# Reading a nanobody interface with CcmA

The target was CcmA, the ATP-binding protein of the heme ABC exporter from Alphaproteobacteria: MLLSVDNLSVSRGGISLFEGLNFTVSTGEFVLINGGNGVGKTSLLRSIAGLQPIDKGKIAINADNFIFAGDANGIKTSLTVLENLRFWSAIFGGKNLHEALEKFQLRRLKNRFSGKLSAGQKRRLSLARLLLTDRPIWLLDEPTVSLDKRSMQQFSKILKNHLEAGGAAVVATHIDLGLTLSSLSINLEDYQMENGNINASAKAFL

The starting binder was a nanobody (VHH) of 113 residues: QVQLVESGGGLVQPGRSLRLSCAASGYDEGFNLMAWYRQAPGKQRELVASIYSNGNTKYADSVKGRFTISRDNGKNTVYLQMNSLKPEDTAVYYCNVGGGFYWGQGTQVTVSS

The predicted pose of the binder on its target:
Amino acid sequence: MLLSVDNLSVSRGGISLFEGLNFTVSTGEFVLINGGNGVGKTSLLRSIAGLQPIDKGKIAINADNFIFAGDANGIKTSLTVLENLRFWSAIFGGKNLHEALEKFQLRRLKNRFSGKLSAGQKRRLSLARLLLTDRPIWLLDEPTVSLDKRSMQQFSKILKNHLEAGGAAVVATHIDLGLTLSSLSINLEDYQMENGNINASAKAFL
Amino acid sequence: QVQLVESGGGLVQPGRSLRLSCAASGYDEGFNLMAWYRQAPGKQRELVASIYSNGNTKYADSVKGRFTISRDNGKNTVYLQMNSLKPEDTAVYYCNVGGGFYWGQGTQVTVSS
């Protein structure tokens, strides 16, 4: 088991997003997180990645076993595309940059400052980190947003290959990725607070 | 924009102690999971210790019993107390949040001789 989420509750700005979420992720498993905008998909992934506090419950994940590919966060905008990739490659053991540049169509952009990239180009750069690591768990926040059809198809192949190799993924998206290997689909709207059960649990511990 | 600033590195003799700190800024709600990594020349960056906001910790086997990770949630600061230092602890030590999503610039620890 690579990830365990137990009785998780998360808020943002003092407003509850979801409560009492439970699931696990093992090798080869793909968990799809869906629901409307604002339901807490990004907050869930950020909480798993340790980038955001939680209200209740626990998350069991090895800090060394995952990589988070969110929006433009984590891209060093004062560095070129190539400099960003070299930084990540050095962190992850010097993996070959050629595949990342080729498969995400970044070769012509390699010397461009990342702050000058379009939204789609920034998305491709953010996703290119996935090819520079052997970490088993991919935490992906709307990975195909701003991608054209070709880039989306290439990403779907990359994800499929990762899962077939025994990797895992938790993917927040509102669109169909065209994958037939989804192991679990979670709609966060099913976990919105309507009855106050979290308050009873908190009282039991106080 | 998140910034991580490490401090407390230096040159020490074997058997002595150092305390590293990492201050995180640029995010008002705080981080649930903070970690220390290290990288020796020619080697991969490795996880040394991690700590959740609730105080739960994890350590690499090579440092258990010698290193202690702690945090001050009010300051968004994580600490690494390193006791009984050995030459093999020589590395650049990095603060990390988000499983490699944000990294500091690192602080050098050298255990001579």
């Amino acid at each position: 088991m690579l990830l365990s989420v137990d009785n998780l509750s998360v808020s943002r700005g003092g407003i509850s997003l979801f409560e009492g979420l439970n699931f696990t992720v093992s090798t080869g498993e793909f968990v799809l997180i869906n629901g409307g905008n604002g339901v807490g998909k990004t907050s869930l992934l950020r909480s798993i990645a340790g980038l955001q506090p939680i209200d209740k419950g626990k998350i069991a994940i090895n800090a060394d076993n995952f990589i988070f590919a969110g929006d433009a966060n984590g891209i060093k905008t004062s560095l070129t595309v190539l400099e960003n990739l070299r930084f990540w490659s050095a962190i992850f053991g010097g993996k070959n940059l050629h595949e990342a540049l080729e498969k995400f169509q970044l070769r012509r952009l390699k010397n461009r400052f990342s702050g000058k990239l379009s939204a789609g180009q920034k998305r491709r750069l953010s996703l290119a980190r996935l090819l520079l690591t052997d970490r088993p768990i991919w935490l992906l926040d709307e990975p195909t947003v701003s991608l054209d059809k070709r880039s989306m198809q290439q990403f779907s192949k990359i994800l499929k290959n990762h899962l077939e190799a025994g990797g895992a993924a938790v993917v927040a998206t509102h669109i169909d990725l065209g994958l037939t290997l989804s192991s679990l689909s979670i709609n966060l709207e099913d976990y919105q607070m309507e009855n106050g059960n979290i308050n009873a649990s908190a009282k039991a511990f106080l | 924009q998140v910034q991580l600033v490490e401090s407390g590195g230096g040159l020490v003799q074997p058997g002595r102690s150092l305390r590293l700190s990492c201050a995180a800024s640029g995010y008002d709600e705080g981080f649930n999971l903070m970690a220390w990594y290290r990288q020796a020349p020619g080697k991969q960056r490795e996880l040394v210790a991690s700590i959740y906001s609730n105080g739960n910790t994890k350590y690499a086997d090579s440092v258990k019993g010698r290193f202690t990770i702690s945090r001050d949630n009010g300051k968004n600061t994580v600490y690494l107390q390193m006791n009984s230092l050995k030459p093999e602890d020589t590395a650049v030590y990095y603060c990390n949040v988000g499983g490699g999503f944000y990294w500091g610039q690192g602080t050098q620890v050298t255990v001579s001789s």

Residues are numbered sequentially along each chain, not by an antibody scheme. Every structure and every effect on binding described here was computed rather than measured.

The site centred on the target loop from G50 to I54, which met the binder's first complementarity-determining region, CDR1. CDR2 lay beside target I59 and I61, while CDR3 reached target L51, F68, N73 and R135. The nanobody's framework also took part, covering target A63 and D64 and the helical residues F87 and I91. Each trial made one or two replacements in the running best, which was at first the starting binder.

## The CDR loops around the site

Trial 1 combined E29M in CDR1 with Y102L in CDR3. The glutamate had rested against target P53, and the tyrosine against target L51. Predicted binding was greatly reduced, and the starting binder remained the running best. The variant could not be placed reliably on the target, so its contacts were unknown. Leucine may have been a poor substitute for an aromatic ring beside L51, but either replacement could have been responsible.

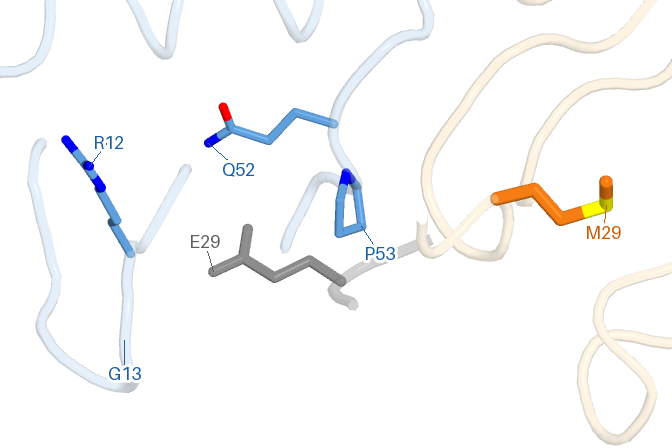
E29M laid onto the earlier design's pose, with the old side chain in gray, the new one in orange and target R12, G13, Q52 and P53 in blue. In every panel, a dashed line is a polar contact in that particular model; some don't hold up in repeat predictions, and the text doesn't count them.

Trial 2 made N54D and K58N in the binder's CDR2. N54 had no lasting contact with the target, and the lysine only grazed target N62. The pair was predicted to be helpful, and both replacements were carried forward. Neither new side chain held a steady contact, so the contacts did not explain the gain. Both changes made the loop more negative, which might have mattered at longer range.

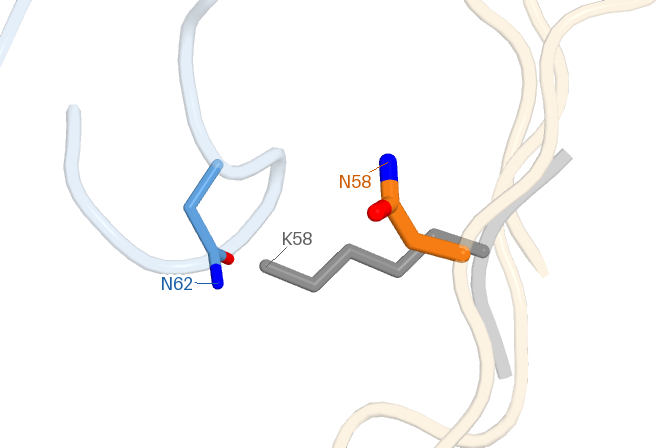
The binder's K58N replacement beside target N62.

Trial 3 paired G30L in CDR1 with F101D in CDR3. The glycine had lightly touched target L51, Q52 and P53, while the phenylalanine lay against target F68 and N73. Together they were predicted to be very harmful, and neither was kept. No dependable bound arrangement emerged. Leucine could have crowded or strained CDR1, and the short, charged aspartate could have suited F68 poorly, but the trial did not separate these possibilities.

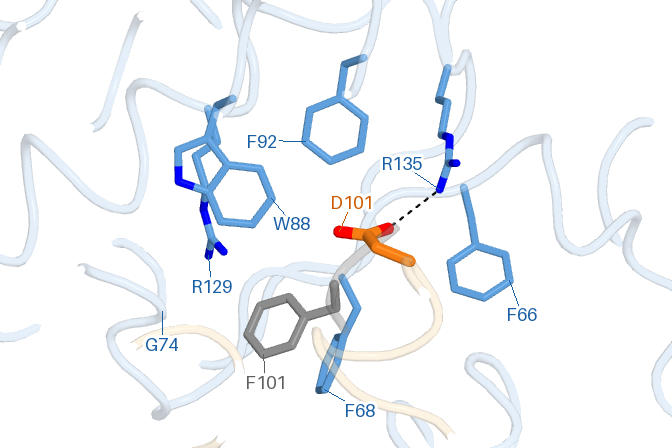
F101D with target residues including F66, F68, F92, R129 and R135.

Trial 4 tested G99I alone. This CDR3 glycine had formed a hydrogen bond to target R135 through its backbone. Predicted binding was sharply reduced, so glycine stayed. The modelling gave no trustworthy complex to inspect. A backbone bond can survive a change of side chain in principle, but isoleucine is bulky and allows far fewer backbone angles than glycine, so it probably disturbed the shape that presented the loop to R135.

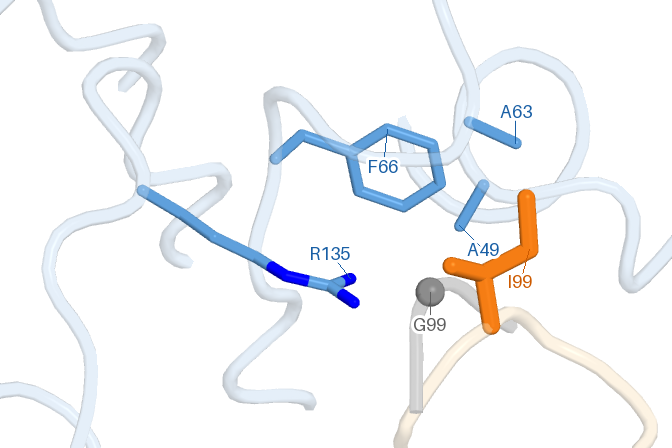
G99I near target A49, A63, F66 and R135.

Trial 5 introduced F101E, again replacing the binder ring that lay against target F68 and N73. Predicted binding was improved, and the variant became the running best. Glutamate kept the contact with N73 and gave up the one with F68, so an aromatic ring was apparently dispensable here. Its charge may have suited nearby target R129. The result also suggested that negative charge alone had not caused the loss in trial 3, leaving G30L or the shorter reach of aspartate as candidates.

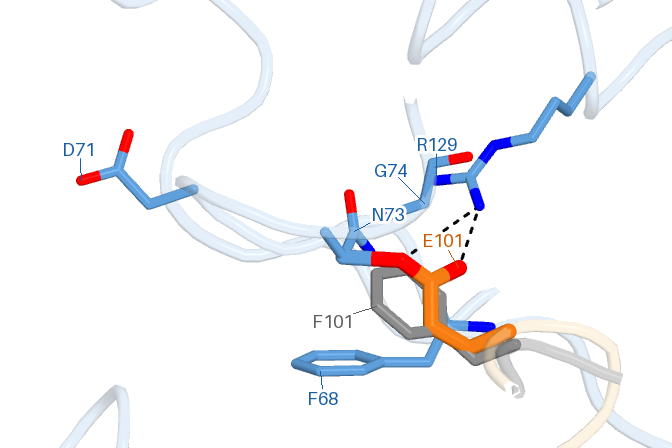
F101E among target F68, D71, N73, G74 and R129.

## CDR1 and the target's G50 loop

Trial 6 made L33Q. The binder's leucine had shared a backbone-to-backbone hydrogen bond with target G50 and set its side chain against target A63. The replacement was predicted to be highly harmful and was discarded. The variant had no well-defined position on the target. Glutamine offers the same backbone groups as leucine, so the likely cause was its polar amide entering a spot suited to a hydrocarbon side chain.

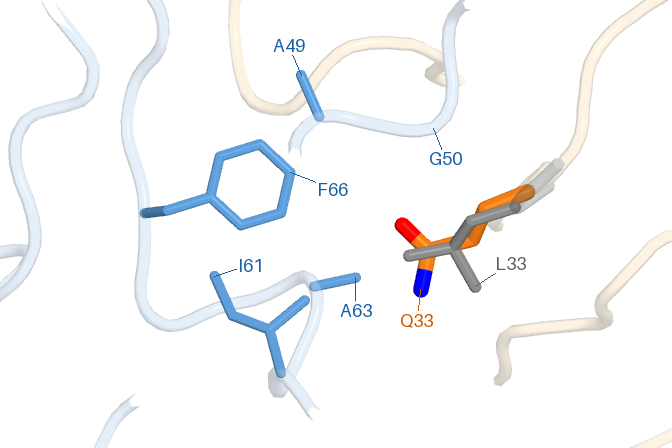
L33Q with target A49, G50, I61, A63 and F66.

In trial 7, G30R put a long, positive side chain on the binder glycine that skimmed target L51, Q52 and P53. Predicted binding was reduced, and the running best stood. Arginine brushed the same residues just as lightly, so the contacts offered no clear explanation. Glycine may have been useful for the backbone shape it allowed, which would also fit the result with G30L.

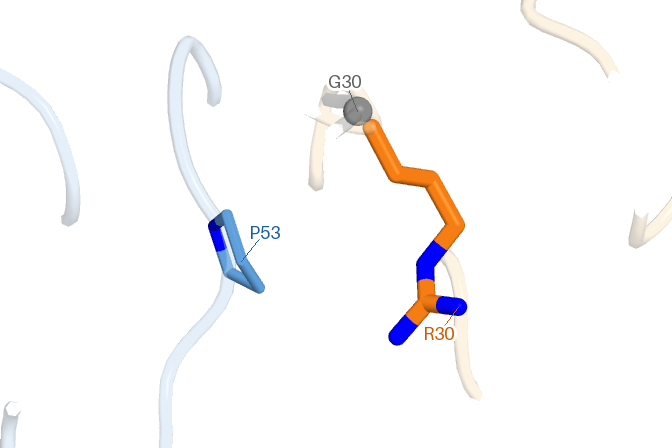
G30R next to target P53.

Trial 8 changed the neighbouring binder residue with F31T, removing a ring that had packed against target L51. This was predicted to be harmful, and phenylalanine was retained. Threonine made only glancing contact with target G50, L51 and Q52. Binder Y27 also lost its hydrogen bond and its packing with target R46. The ring therefore seemed both to cover a hydrophobic side chain and to support the arrangement of CDR1.

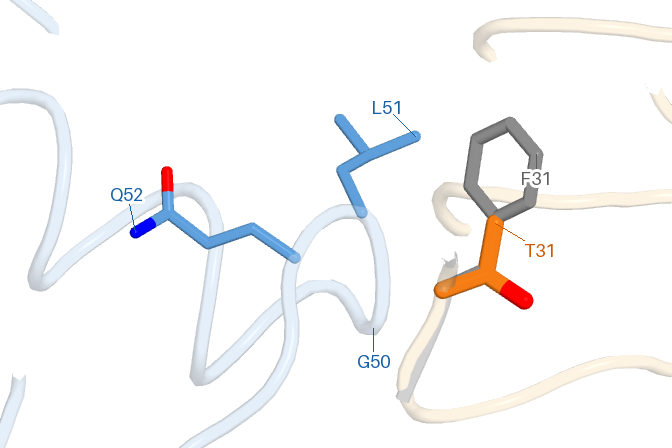
F31T alongside target G50, L51 and Q52.

## CDR1 and CDR3 around target G50 and L51

Trial 9 combined L33T with Y102F. Binder L33 had bonded to the backbone of target G50 and touched target A63, while binder Y102 leaned on target L51. Predicted binding was much reduced, and both replacements were dropped. No reliable complex was obtained. Threonine is shorter and more polar than leucine, so the loss agreed with that from L33Q, although removing the tyrosine hydroxyl might also have contributed.

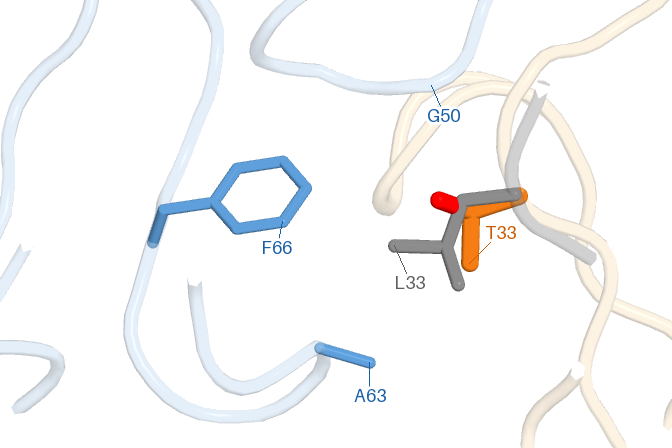
L33T laid onto the earlier design's pose, with target G50, A63 and F66.

Trial 10 brought together Y27R in CDR1 and G98L in CDR3. The tyrosine had hydrogen-bonded to target R46 and packed against it and target L51. The glycine had been just within reach of target A49, L51, F66 and F68. The combination was predicted to be strongly harmful and was set aside. Its placement on the target was too uncertain to show contacts. Arginine might have been repelled by R46, or leucine might have lacked room at position 98.

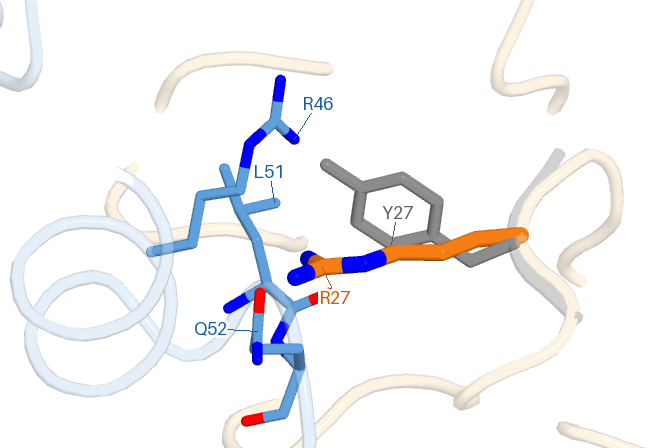
Y27R laid onto the earlier design's pose, near target R46, L51 and Q52.

Trial 11 tested N32Y. The binder's asparagine had packed against target G50, and their backbones shared a hydrogen bond. The replacement was predicted to be helpful and joined the running best. Tyrosine preserved both interactions, added packing against target I54 and I59, and hydrogen-bonded to the backbone of I59. The gain probably came from tyrosine's dual character: its ring can cover hydrophobic side chains while its hydroxyl reaches a polar backbone group beyond them.

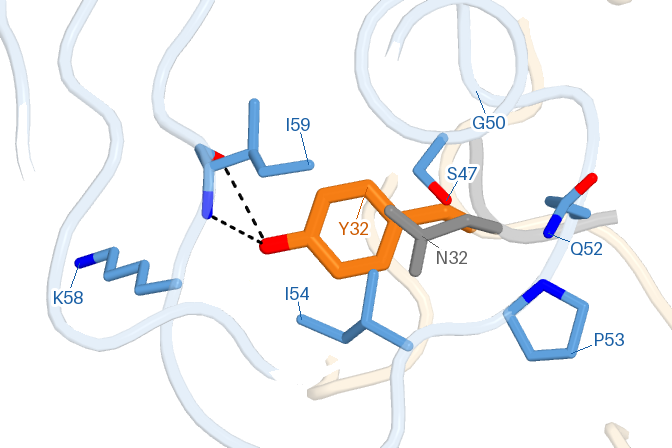
N32Y with target residues including G50, I54 and I59.

Trial 12 made G98R and Y102F, both in CDR3. G98 had faint contacts with target A49, L51, F66 and F68, and Y102 sat against L51. Predicted binding was severely reduced, leaving the running best as it was. The variant found no convincing fit. As with G98L, a large side chain may have had too little space, and this one also carried a charge toward nonpolar residues. Neither replacement was tested alone, however.

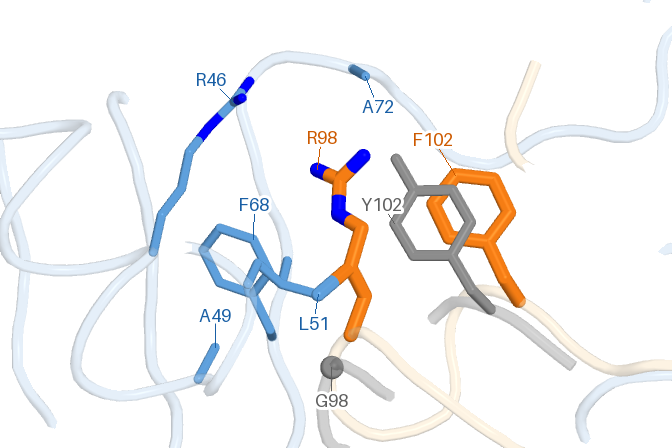
G98R and Y102F with target R46, A49, L51, F68 and A72.

Trial 13 tried L33S, shortening the binder side chain that met target A63 beside the backbone bond to target G50. Serine was predicted to be very harmful, and leucine stayed. The bound arrangement could not be established. Glutamine, threonine and serine differ in size and shape, yet each accompanied a large loss, glutamine and serine as single replacements. The simplest inference was that position 33 needed hydrophobic packing.

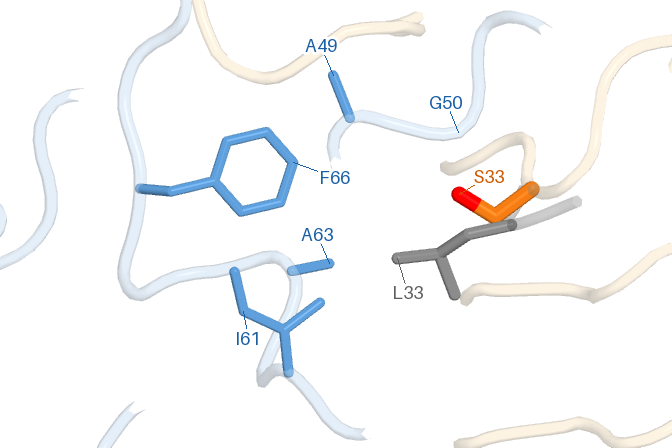
L33S among target A49, G50, I61, A63 and F66.

## The surfaces around target I59 and F68

Trial 14 paired Y52N in CDR2 with E101V in CDR3. The tyrosine had hydrogen-bonded to the backbone of target I61. The glutamate touched target N73 and, in the running best of that stage, formed a salt bridge with target R129. Predicted binding was improved, and both replacements were kept.

Binder N52 only grazed target I59, while V101 packed against target F68 and N73. Renewed nonpolar contact with F68 may have outweighed the lost polar interactions, which compete with water. Yet F101 had also touched F68 and had been bettered by glutamate, so that contact alone could not explain the order. Valine's smaller size might have mattered, or the gain might have come from Y52N.

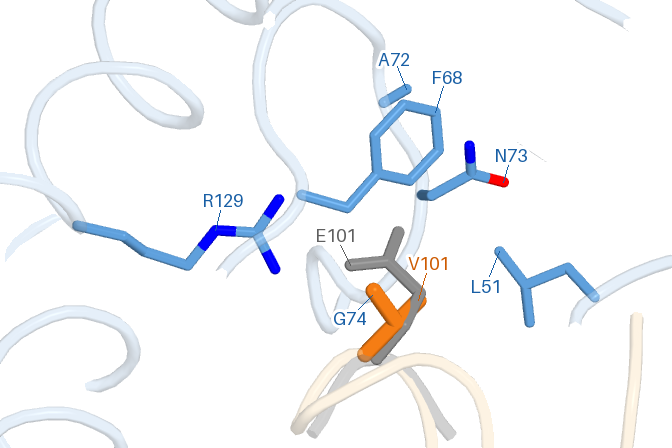
E101V with target L51, F68, A72, N73, G74 and R129.

Trial 15 combined Y32N in CDR1 with G100A in CDR3. Y32 had packed against target G50, I54 and I59 and bonded to the backbones of G50 and I59. G100 had lightly contacted target F92, R129 and R135. The pair was predicted to be harmful and was not carried forward. Asparagine retained only the interactions with G50. Alanine packed against F92, but binder G99 lost its backbone bond to R135. Lost contacts in either loop could have explained the decline.

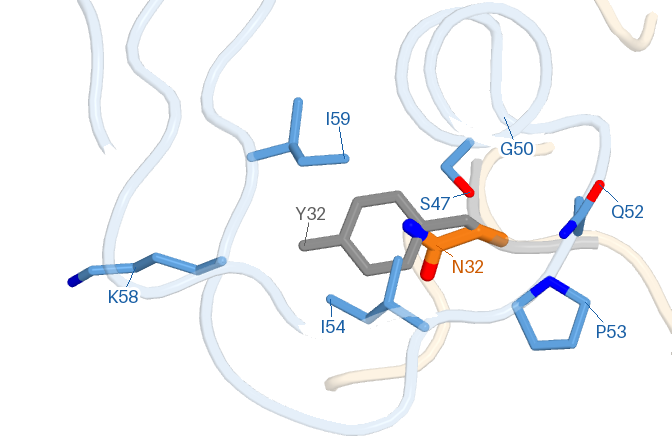
Y32N near target G50, P53, I54 and I59.

Trial 16 made Y32N by itself, replacing the binder tyrosine that spanned target G50, I54 and I59. Predicted binding was reduced, and tyrosine was retained. Asparagine again held only G50. Binder Y27 gained packing and a hydrogen bond to the backbone at target L51, evidently without making up the difference. The reversal was thus enough to cause a loss without G100A, supporting the inference that reaching I54 and I59 mattered.

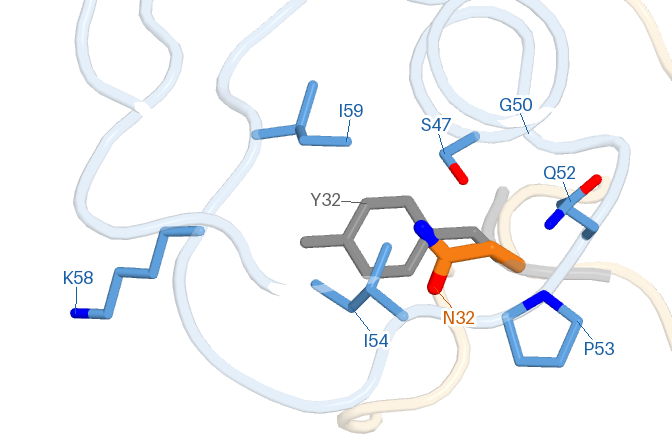
Y32N with target residues including S47, G50, I54 and I59.

## The interface as a whole

The overall best design was the one from trial 14: QVQLVESGGGLVQPGRSLRLSCAASGYDEGFYLMAWYRQAPGKQRELVASINSDGNTNYADSVKGRFTISRDNGKNTVYLQMNSLKPEDTAVYYCNVGGGVYWGQGTQVTVSS

It carried N32Y, Y52N, N54D, K58N and F101V. Its predicted binding was greatly improved over the start, and its interface was modelled with confidence.

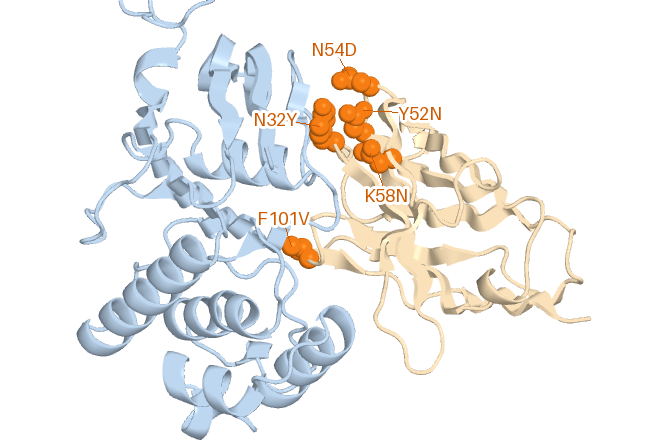
The whole final complex, with the target in pale blue, the binder in pale orange and the side chains that differ from the start as orange spheres.

The predictions favored a CDR1 whose backbone bonded to target G50 at binder positions 32 and 33. The preferred side chains were an aromatic ring at 31 against target L51, tyrosine at 32 reaching target I54 and I59, and hydrophobic leucine at 33 against target A63.

In CDR3, V97 and Y102 covered target L51, Y102 also bonded to target N73, and the G99 backbone held target R135. Position 101 accepted varied chemistry, with glutamate favored over phenylalanine and valine favored in company with Y52N. The CDR2 pair N54D and K58N was also favored, without steady contacts. The framework supplied Y37 against target A63, D64 and R135, L47 against A63 and D64, and Q44, R45 and W103 around target F87, I91 and G93, although no trial varied these positions.

The predictions disfavored polar side chains at binder position 33, smaller polar ones at 31 and 32, and bulky replacements for the glycines at 30 and 99. Large residues at 98 and changes at 27, 29 or 102 also warranted caution, though that evidence came only from paired replacements.